The target is a DUF2470 domain-containing protein from a Gammaproteobacteria bacterium, and the binder is an antibody Fv made of a heavy and a light variable domain, each numbered sequentially from its own first residue.

Target sequence: MKKLSEDDKDGIIEHMNSDHPDAVLLYLRHYAKLPLSESGVIVDVEENEIKVKATIRNKNSGELKNAMVVIPLIRRVETIKEAEHVMVEMFLAAKKALEV

Starting design: VH: QVQLQQSDAELVKPGASVKISCKASGYTFEKHNMHWAKQKPEQGLEWIGYIIVSKGTTKYNEKFKGKATLTADKSSSTAYMQLNSLTSEDSAVYFCKRSGKTHWGQGTTLTVSS VL: DIQMTQSPASLSVSVGETVTITCRASENIYGWVAWYQQKQGKSPQLLVYAADTLADGVPSRFSGSGSGTQYSLKINSLQSEDFGSYYCQHEFATEHTFGGGTRLEIK

Predicted structure:
Amino acid sequence: MKKLSEDDKDGIIEHMNSDHPDAVLLYLRHYAKLPLSESGVIVDVEENEIKVKATIRNKNSGELKNAMVVIPLIRRVETIKEAEHVMVEMFLAAKKALEV
Amino acid sequence: QVQLQQSDAELVKPGASVKISCKASGYTFEKHNMHWAKQKPEQGLEWIGYIIVSKGTTKYNEKFKGKATLTADKSSSTAYMQLNSLTSEDSAVYFCKRSGKTHWGQGTTLTVSS
Amino acid sequence: DIQMTQSPASLSVSVGETVTITCRASENIYGWVAWYQQKQGKSPQLLVYAADTLADGVPSRFSGSGSGTQYSLKINSLQSEDFGSYYCQHEFATEHTFGGGTRLEIK
């Protein structure tokens, strides 16, 4: 089975963090069930999951904290093209579920 | 505020090389990819490629492989594009462009003339 | 690679008119498209991103729409400062290809 190269992972990470930070936020809010997330940065991409450094607001104190969050992908990815499609499928599903 | 300041216009002879710079300010340089684009008046904008500043990883439009080389210097917050083996077809305005809520450099005019 | 086909290539219109510029992607890009305005001699400026989100400071007479492979930029009640060139660009893939552009000229 092919795996994403380190260069492929870097490309996907920088693309999502730079071009689609709103999608990363919806992954946290929907798939990780973190509705008070304010931002997220993908720090790793594997074939079945992504790791996100989340910034989350405490609803009582208003204080922001960082947490490392693992989000399973809806299917295994082995190429950049597969990863791009999965990222957008997850974005659209999260957008619909959160009615945004 | 985000600024991308490109180097001055260049007039060069065919066969030469040129290196265009793009100095970034107003953000953390390594947190965003830097893209480059070519514009000839009649051809519109063409995407050349990008560099992932934090890693030095590059990706090129196939049309520009071997023509363009993208680099970045984190210590000076400056991205570079080198164009090799220049011909009149390389005469254009070249832009650097940050990813995200996109910011463009002012453009660098390259004229390749005998 | 995703191809972006933009139409029309040029358009001659009067101040006060409403125009629509379209962009067709060779495959679904799921609304991950940006629109740029470029005035003569200047760098492109972001108008719309994510298909329909207006960039900060852009007048409300500009709007974007579309889904799937079909996207549009609409300019209501054109002003004299709106003449110039317009480009779509997808941001779905790591490669950010542009549409061929639309030159908007005064009639």
């Amino acid at each position: 089975m092919k795996k994403l190269s380190e260069d492929d992972k870097d490309g996907i990470i920088e693309h999502m963090n730079s071009d689609h930070p709103d999608a990363v936020l919806l992954y946290l809010r929907h798939y990780a069930k973190l509705p008070l997330s304010e931002s997220g940065v993908i720090v790793d991409v594997e074939e079945n999951e992504i790791k996100v450094k989340a910034t989350i607001r405490n609803k009582n104190s208003g204080e922001l904290k960082n947490a490392m969050v693992v989000i399973p992908l809806i299917r295994r990815v082995e190429t950049i093209k597969e990863a791009e499609h999965v990222m957008v499928e997850m974005f659209l599903a999260a957008k619909k579920a959160l009615e945004v | 505020q985000v600024q991308l300041q490109q180097s001055d216009a260049e007039l060069v002879k065919p066969g030469a090389s040129v290196k265009i710079s793009c100095k970034a300010s107003g953000y953390t340089f390594e947190k965003h990819n830097m893209h480059w684009a070519k514009q000839k008046p009649e051809q519109g904008l063409e995407w050349i490629g990008y560099i992932i500043v934090s890693k030095g990883t590059t990706k090129y439009n196939e049309k520009f492989k071997g023509k363009a080389t993208l680099t970045a210097d984190k210590s000076s917050s400056t991205a570079y594009m080198q164009l090799n083996s220049l011909t009149s077809e390389d005469s254009a305005v070249y832009f650097c462009k940050r990813s995200g809520k996109t910011h463009w450099g002012q453009g660098t005019t390259l004229t390749v003339s005998s | 690679d995703i191809q972006m086909t933009q139409s029309p290539a040029s358009l001659s219109v009067s101040v006060g008119e409403t125009v629509t510029i379209t962009c067709r992607a060779s495959e679904n890009i799921y609304g991950w498209v940006a629109w740029y305005q470029q005035k003569q001699g200047k760098s492109p400026q972001l108008l719309v991103y994510a298909a329909d989100t207006l960039a900060d400071g852009v007048p409300s007479r500009f709007s974007g729409s579309g889904s799937g492979t079909q996207y549009s930029l609409k300019i209501n009640s054109l002003q004299s400062e709106d003449f110039g060139s317009y480009y779509c660009q997808h941001e779905f893939a790591t490669e950010h290809t542009f549409g061929g552009g639309t030159r908007l000229e005064i009639k």

Every structure and every binding outcome described here was computed, and none was measured in a laboratory.

The first trial took up the edit light Trp32Asn. Trp32 sits in the first binding loop (CDR-L1) of the light chain, and in the starting design its broad aromatic side chain lay against the target's Met16, His20, Val88 and Phe91. Carrying light Trp32Asn, the binder was predicted to form a far weaker interaction with the target than the starting design did. The model could not settle on a reliable placement for the variant, so its new contacts can't be read. A likely reason is that asparagine is small and polar, and offers little to a largely nonpolar patch that a tryptophan had been covering. The starting design remained the parent.

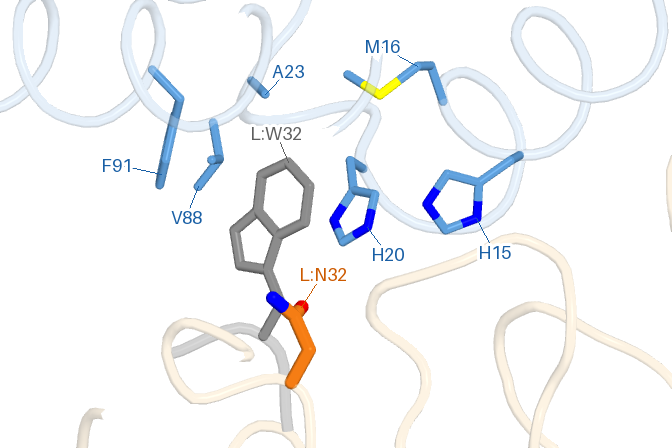
Light Trp32Asn, with the old side chain in gray, the new one in orange and target residues including Met16, His20, Val88 and Phe91 in blue. Only one of the repeated predictions is pictured each time, with dashes for its possible hydrogen bonds; a bond that most other predictions lack is treated as absent in the text.

The next trial moved to the heavy chain's third loop (CDR-H3) with the edit heavy Ser99Ala. In the parent, Ser99 made a hydrogen bond to the target's Ser18. Think of heavy Ser99Ala as a predicted downgrade to binding. Here too the model gave no dependable pose, so there are no new contacts to compare. The edit removes little more than a hydroxyl group, and alanine's side chain cannot form hydrogen bonds, so the loss of the link to Ser18 is the probable cause. The parent was unchanged.

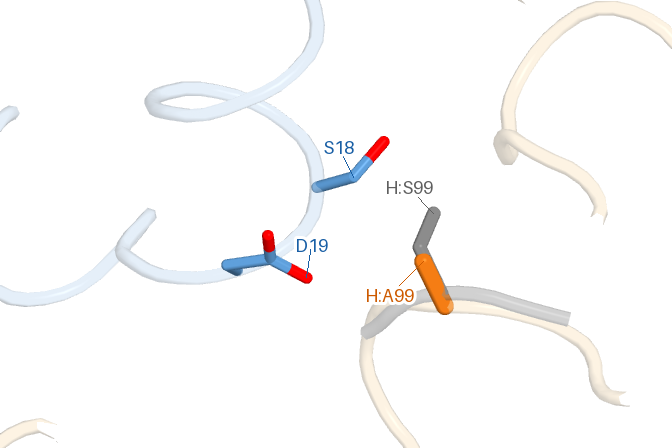
Heavy Ser99Ala laid onto the earlier design's pose, near the target's Ser18 and Asp19.

Heavy Asn33Met came next. Asn33 belongs to the heavy chain's first loop (CDR-H1), where it rested against the target's Glu14. For heavy Asn33Met, the model expected binding to rise. Met33 touched the same residue, Glu14, and no other contact was seen to change, so the contacts alone don't explain the gain. Methionine is longer and less polar than asparagine, and it may simply fill the space there better. The edit was carried forward, and the parent from this point had Met33 in its heavy chain.

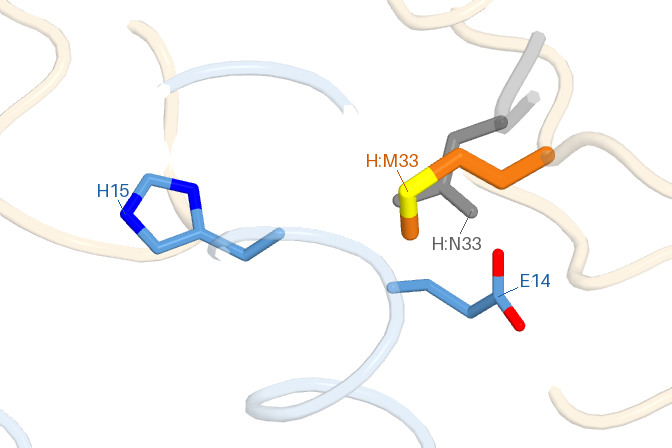
Heavy Asn33Met beside the target's Glu14 and His15.

Heavy Gly100Thr followed, one position along from Ser99 in the third heavy loop. Gly100 had only slight contact with the target's Ser18 and Asp19. Carrying heavy Gly100Thr, the binder was predicted to form an interaction with the target that matched the parent's. Thr100 kept a slight contact with Asp19 alone. Nearby, heavy Ser99 lost its hydrogen bond to Ser18, while the backbone of light Phe92 gained one to the target's His15. One bond lost and another gained may have balanced out, though that is only a guess. The parent stayed as it was.

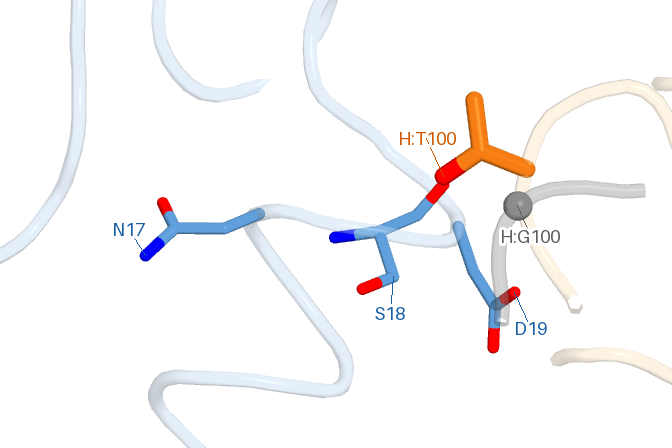
Heavy Gly100Thr near the target's Asn17, Ser18 and Asp19.

The next edit was heavy Tyr50Leu. Tyr50 lies in the heavy chain's second loop (CDR-H2), and in the parent it only grazed the target's Gly11. Think of heavy Tyr50Leu as another predicted downgrade to binding. Leu50 held no lasting contact with the target. Elsewhere, heavy Met33 also reached His15, but the backbone of light Thr94 lost its hydrogen bond to Glu84. Leucine lacks tyrosine's aromatic ring and hydroxyl group, and the predicted cost suggests that Tyr50 did more than its slight contact implied, perhaps by supporting its neighbors. The edit was dropped.

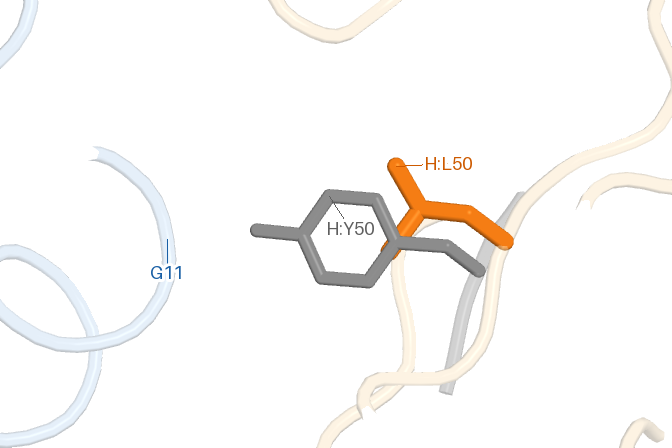
Heavy Tyr50Leu near the target's Gly11.

Heavy Thr57Ile was also in the second heavy loop. Thr57 sat against the target's Asp7. For heavy Thr57Ile, the model expected binding to hold. Ile57 touched both Asp7 and Asp10, and the light chain's Glu95 no longer sat close to the target's like-charged Glu84. The extra contact may have counted for little because isoleucine's nonpolar side chain has no charge or hydrogen bond to offer an aspartate. With no predicted gain, the parent kept its threonine.

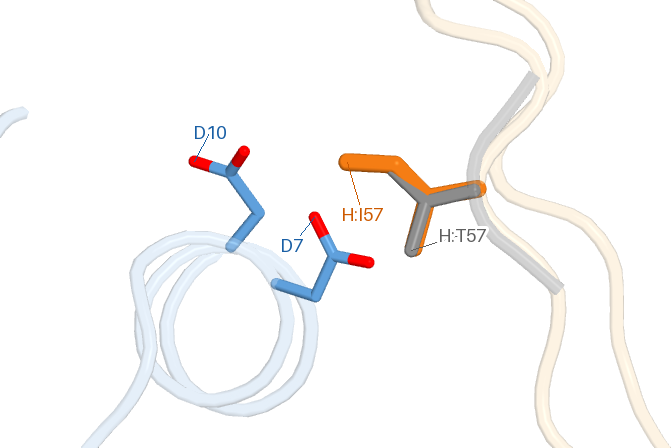
Heavy Thr57Ile beside the target's Asp7 and Asp10.

Heavy Met33Leu returned to the position changed earlier. In the parent, Met33 rested against the target's Glu14. Carrying heavy Met33Leu, the binder was predicted to form a weaker interaction with the target than the parent did. Leu33 still touched Glu14, and the backbone of light Phe92 even gained a hydrogen bond to His15, so the listed contacts don't account for the drop. Since leucine is nonpolar too, low polarity cannot be the whole of methionine's advantage. Its longer, unbranched shape may matter as well. Met33 stayed.

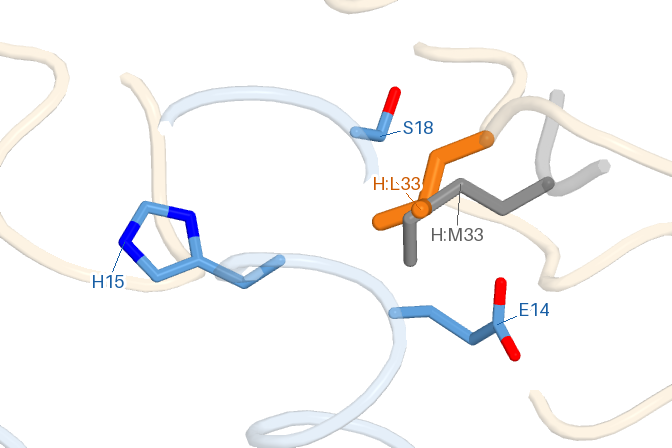
Heavy Met33Leu near the target's Glu14, His15 and Ser18.

Heavy Tyr50Ile put a different side chain at the tyrosine that grazed Gly11. Think of heavy Tyr50Ile as a large predicted downgrade to binding. The model found no trustworthy placement for this variant, so its contacts remain unknown. Isoleucine, like leucine, is nonpolar but has no aromatic ring, and both were predicted to bind less well than tyrosine. That fits the idea that the ring is useful here, without proving it. The parent was unchanged.

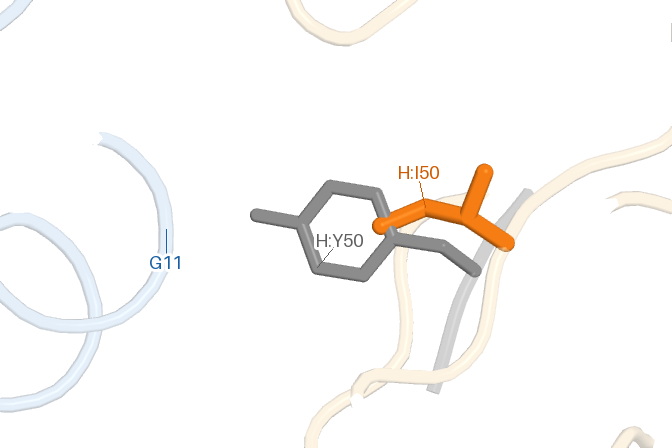
Heavy Tyr50Ile near the target's Gly11.

Heavy Lys31Phe turned to the first heavy loop, where Lys31 had no more than a faint contact with the target's Glu14. For heavy Lys31Phe, the model expected binding to hold steady. Phe31 made the same faint contact. Swapping a positive charge for a large aromatic ring made no predicted difference, probably because this side chain lies too far from the target for its chemistry to count. The parent kept Lys31.

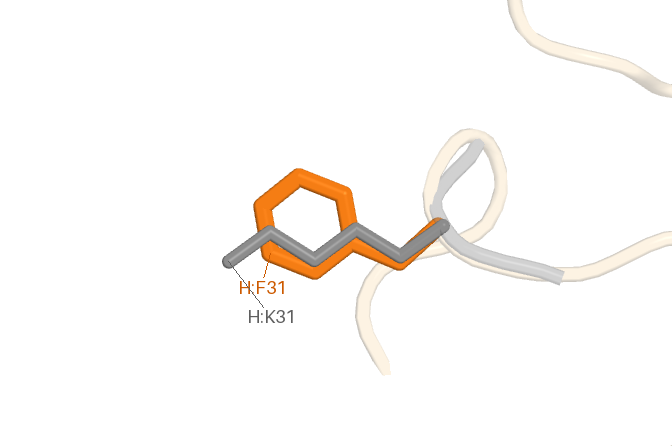
Heavy Lys31Phe, with no target residue close enough to be drawn.

Heavy Lys31His tested the same spot with a smaller, polar ring in place of the lysine that brushed Glu14. Carrying heavy Lys31His, the binder was predicted to form an interaction as strong as the parent's. His31 also came only marginally near Glu14. Three quite different side chains were thus predicted to perform alike at this position, which again points to a place at the edge of the interface. The parent stayed the same.

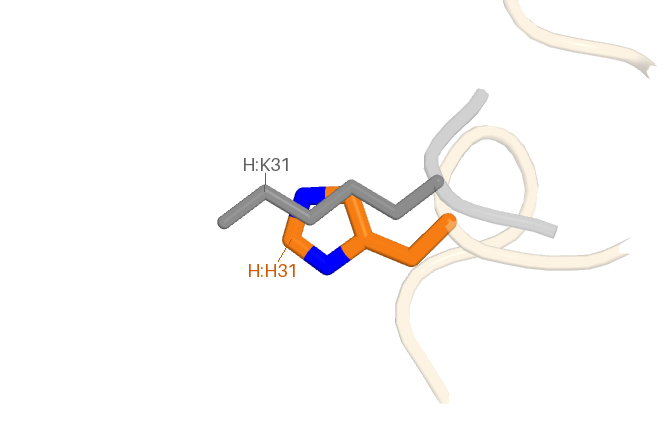
Heavy Lys31His, with no target residue close enough to be drawn.

Light Ala93His moved to the light chain's third loop (CDR-L3). Ala93 was small and had only slight contact with the target's His15 and Glu84. Think of light Ala93His as a neutral edit for predicted binding. That was less than its contacts might suggest, since His93 lay against Glu84 and formed a hydrogen bond to it, while light Glu95 no longer sat close to that same acidic residue. The contacts don't show why this brought no gain. The parent kept its alanine.

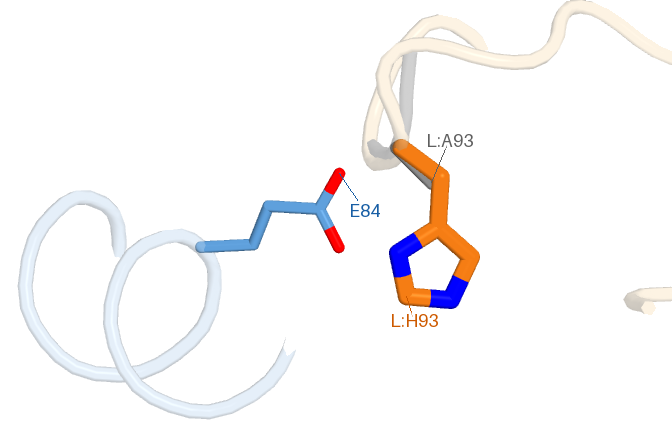
Light Ala93His beside the target's Glu84.

Heavy Tyr50Ser went back to the second heavy loop and the tyrosine near Gly11. For heavy Tyr50Ser, the model expected binding to fall. Ser50 made no lasting contact with the target, although the backbone of light Phe92 gained a hydrogen bond to His15. Serine keeps a hydroxyl group but loses the ring and most of the bulk, so a hydroxyl alone does not seem to be enough at this position. Tyr50 stayed.

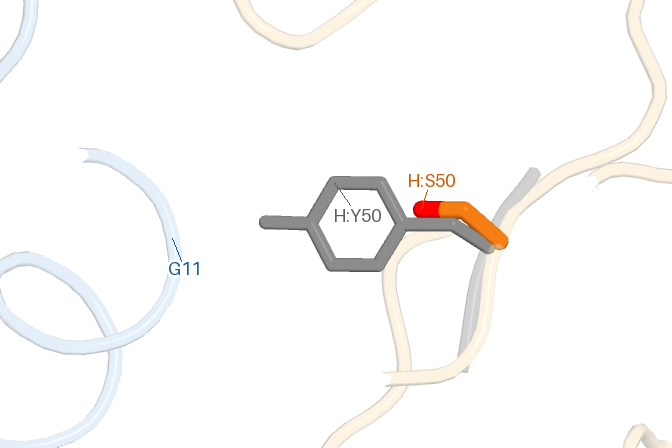
Heavy Tyr50Ser near the target's Gly11.

Light Ala93Arg put a long, positively charged side chain where Ala93 had only skimmed His15 and Glu84. Carrying light Ala93Arg, the binder was predicted to form a far stronger interaction with the target than the parent did. Arg93 formed a salt bridge with Glu84, lay against Lys81 and Glu84, and made a hydrogen bond to the backbone of Lys81. Around it, light Tyr30 gained a hydrogen bond to His85, and light Thr94 gained one to Glu84 along with contact to Ile12, while light His96 lost its hydrogen bond to Asp19. The likeliest reason is arginine's length and positive charge, which let it reach and pair with the acidic Glu84. The edit was carried forward, giving a parent with heavy Met33 and light Arg93.

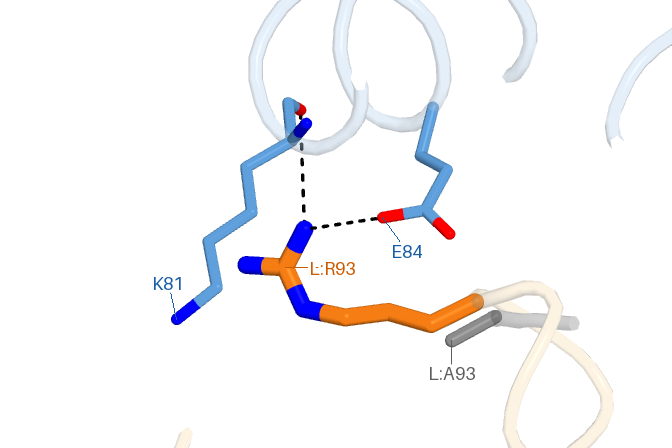
Light Ala93Arg beside the target's Lys81 and Glu84.

Light Trp32Tyr revisited the tryptophan that covered Met16, His20, Val88 and Phe91, this time with a smaller aromatic residue. Think of light Trp32Tyr as a severe predicted downgrade to binding. Tyr32 still touched His20, Val88 and Phe91 but lost Met16. The effects spread further: light Arg93 lost its hydrogen bond to the backbone of Lys81 and sat close to that residue's like charge, and light Thr94 lost both its contact with Ile12 and its hydrogen bond to Glu84. Light His96 did regain its bond to Asp19. Tyrosine is aromatic but smaller than tryptophan, so size probably matters here as well as aromaticity. Trp32 stayed.

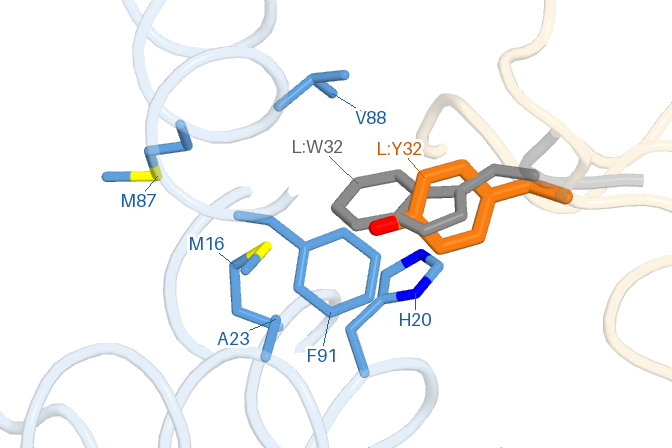
Light Trp32Tyr among target residues including Met16, His20, Val88 and Phe91.

Heavy Lys55Asn altered a lysine in the second heavy loop that lay against the target's Asp10 and formed a salt bridge with it. For heavy Lys55Asn, the model expected binding to drop. Asn55 made a hydrogen bond to Asp10, but the salt bridge was gone. In the light chain, Arg93 lost its hydrogen bond to the backbone of Lys81, while His96 gained one to Asp19. Asparagine is shorter and uncharged, and a neutral hydrogen bond probably did not make up for the lost attraction between opposite charges. The parent kept Lys55.

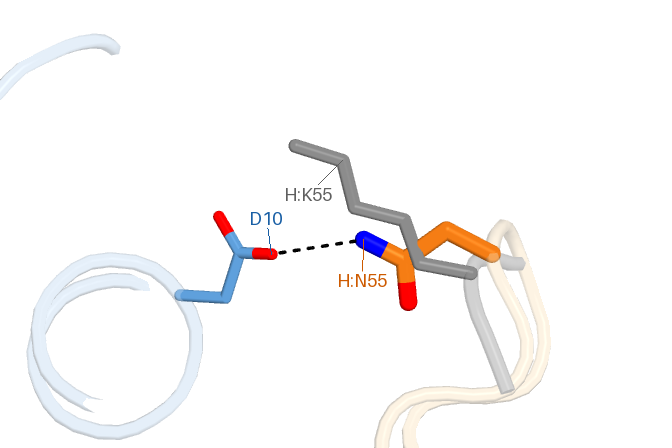
Heavy Lys55Asn beside the target's Asp10.

Heavy Tyr50Arg brought a long, charged side chain to the tyrosine near Gly11. Carrying heavy Tyr50Arg, the binder was predicted to form a much weaker interaction with the target than the parent did. Arg50 had no lasting contact with the target. Heavy Ile52 and Lys55 no longer lay against Asp10, nor Thr57 against Asp7. New contacts appeared elsewhere, including a salt bridge between light Asp52 and the target's Lys95, but they did not rescue the prediction. A bulky charged group in this spot may have disturbed the rest of the loop. Tyr50 stayed once more.

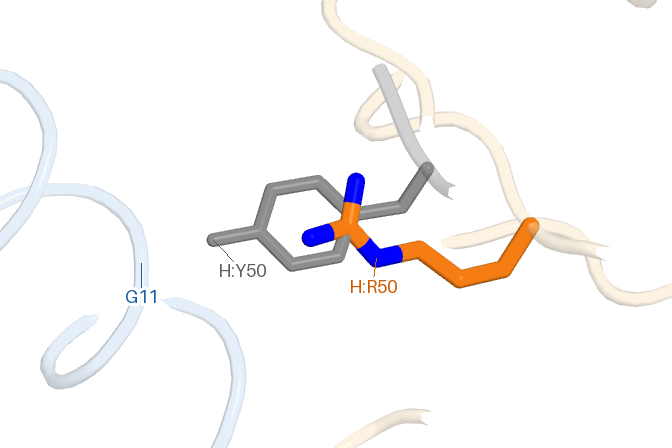
Heavy Tyr50Arg near the target's Gly11.

Light Phe92Ile changed a residue in the third light loop whose ring lay against the target's His85 and Val88. Think of light Phe92Ile as a predicted step down in binding. Ile92 kept Val88 but lost His85. Light Tyr30 also lost its hydrogen bond to His85, and light Arg93 lost its bond to the backbone of Lys81 and sat close to that lysine's charge. Light Thr94 exchanged contact with Ile12 for contact with Gly11. Isoleucine is nonpolar but smaller than phenylalanine and not aromatic, so it probably covered this surface less well. Phe92 was kept.

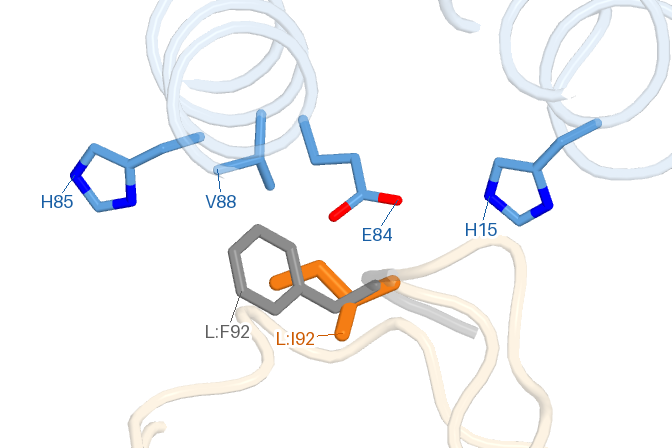
Light Phe92Ile near the target's His15, Glu84, His85 and Val88.

Light Thr94Leu altered the neighboring threonine, which touched Ile12 and His15 and made hydrogen bonds to Glu84 through both its backbone and its side chain. For light Thr94Leu, the model expected binding to improve. Leu94 lay against Gly11, Ile12, His15 and Ile80, and its backbone kept the hydrogen bond to Glu84, though the side-chain bond was lost. Leucine is larger and more nonpolar than threonine, so it probably gained more from Ile12 and Ile80 than it gave up at Glu84. The edit was carried forward.

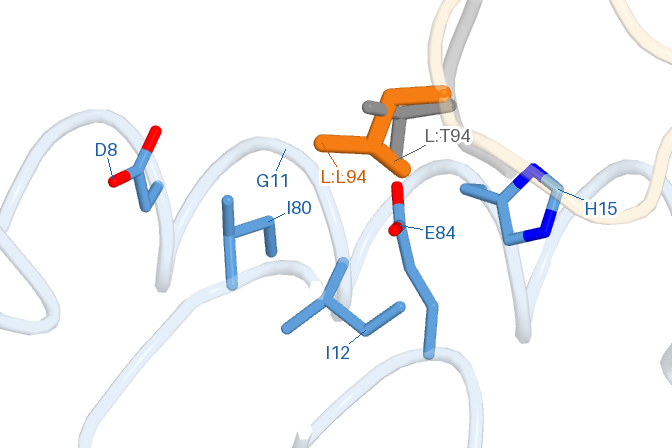
Light Thr94Leu among target residues including Gly11, Ile12, His15, Ile80 and Glu84.

That made the best design of the run the starting antibody with three edits: heavy Asn33Met, light Ala93Arg and light Thr94Leu. Together they were predicted to bind far better than the start.

Final design: VH: QVQLQQSDAELVKPGASVKISCKASGYTFEKHMMHWAKQKPEQGLEWIGYIIVSKGTTKYNEKFKGKATLTADKSSSTAYMQLNSLTSEDSAVYFCKRSGKTHWGQGTTLTVSS VL: DIQMTQSPASLSVSVGETVTITCRASENIYGWVAWYQQKQGKSPQLLVYAADTLADGVPSRFSGSGSGTQYSLKINSLQSEDFGSYYCQHEFRLEHTFGGGTRLEIK

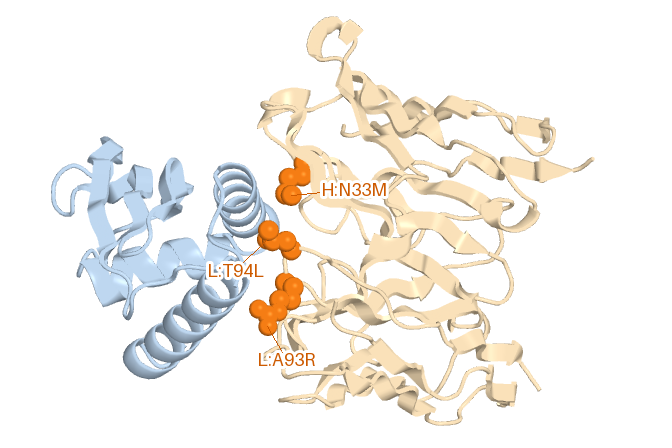
The whole final complex, with the target in pale blue, the binder in pale orange and the side chains that differ from the start as orange spheres.

What the predictions favor for this target is a light chain that covers a mostly nonpolar surface and a heavy chain that answers its acidic residues. At light position 32, they favor tryptophan against Met16, His20, Val88 and Phe91; both a small polar residue and the smaller aromatic tyrosine were expected to cost a great deal. At light 92, phenylalanine did better than isoleucine against His85 and Val88. At light 94, a nonpolar side chain that can reach Ile12 and Ile80 was favored over threonine, with the backbone bond to Glu84 kept.

Charge seems to matter most where it can pair. Light 93 favored arginine, which reaches Glu84 and the backbone of Lys81, whereas histidine brought no predicted gain despite its own bond to Glu84. Heavy Lys55 was worth keeping for its salt bridge with Asp10, which asparagine could not replace. In the final model, heavy Lys59 also paired with Asp8, but no edit tested that position.

Other heavy-chain positions call for restraint. Methionine was favored at 33 over both asparagine and leucine, for reasons the contacts don't settle. Tyr50 is best left alone: leucine, isoleucine, serine and arginine were all predicted to weaken binding, although no other aromatic residue was tried. Ser99 is best kept for its hydrogen bond to Ser18, with some doubt, since Gly100Thr lost that bond at no predicted cost. The edits tried at 31, 57 and 100 made little predicted difference, so those positions look like poor places to seek large gains. Above all, the predictions advise against shrinking the aromatic residues that cover the nonpolar surface, and against giving up a charge that already has an opposite partner.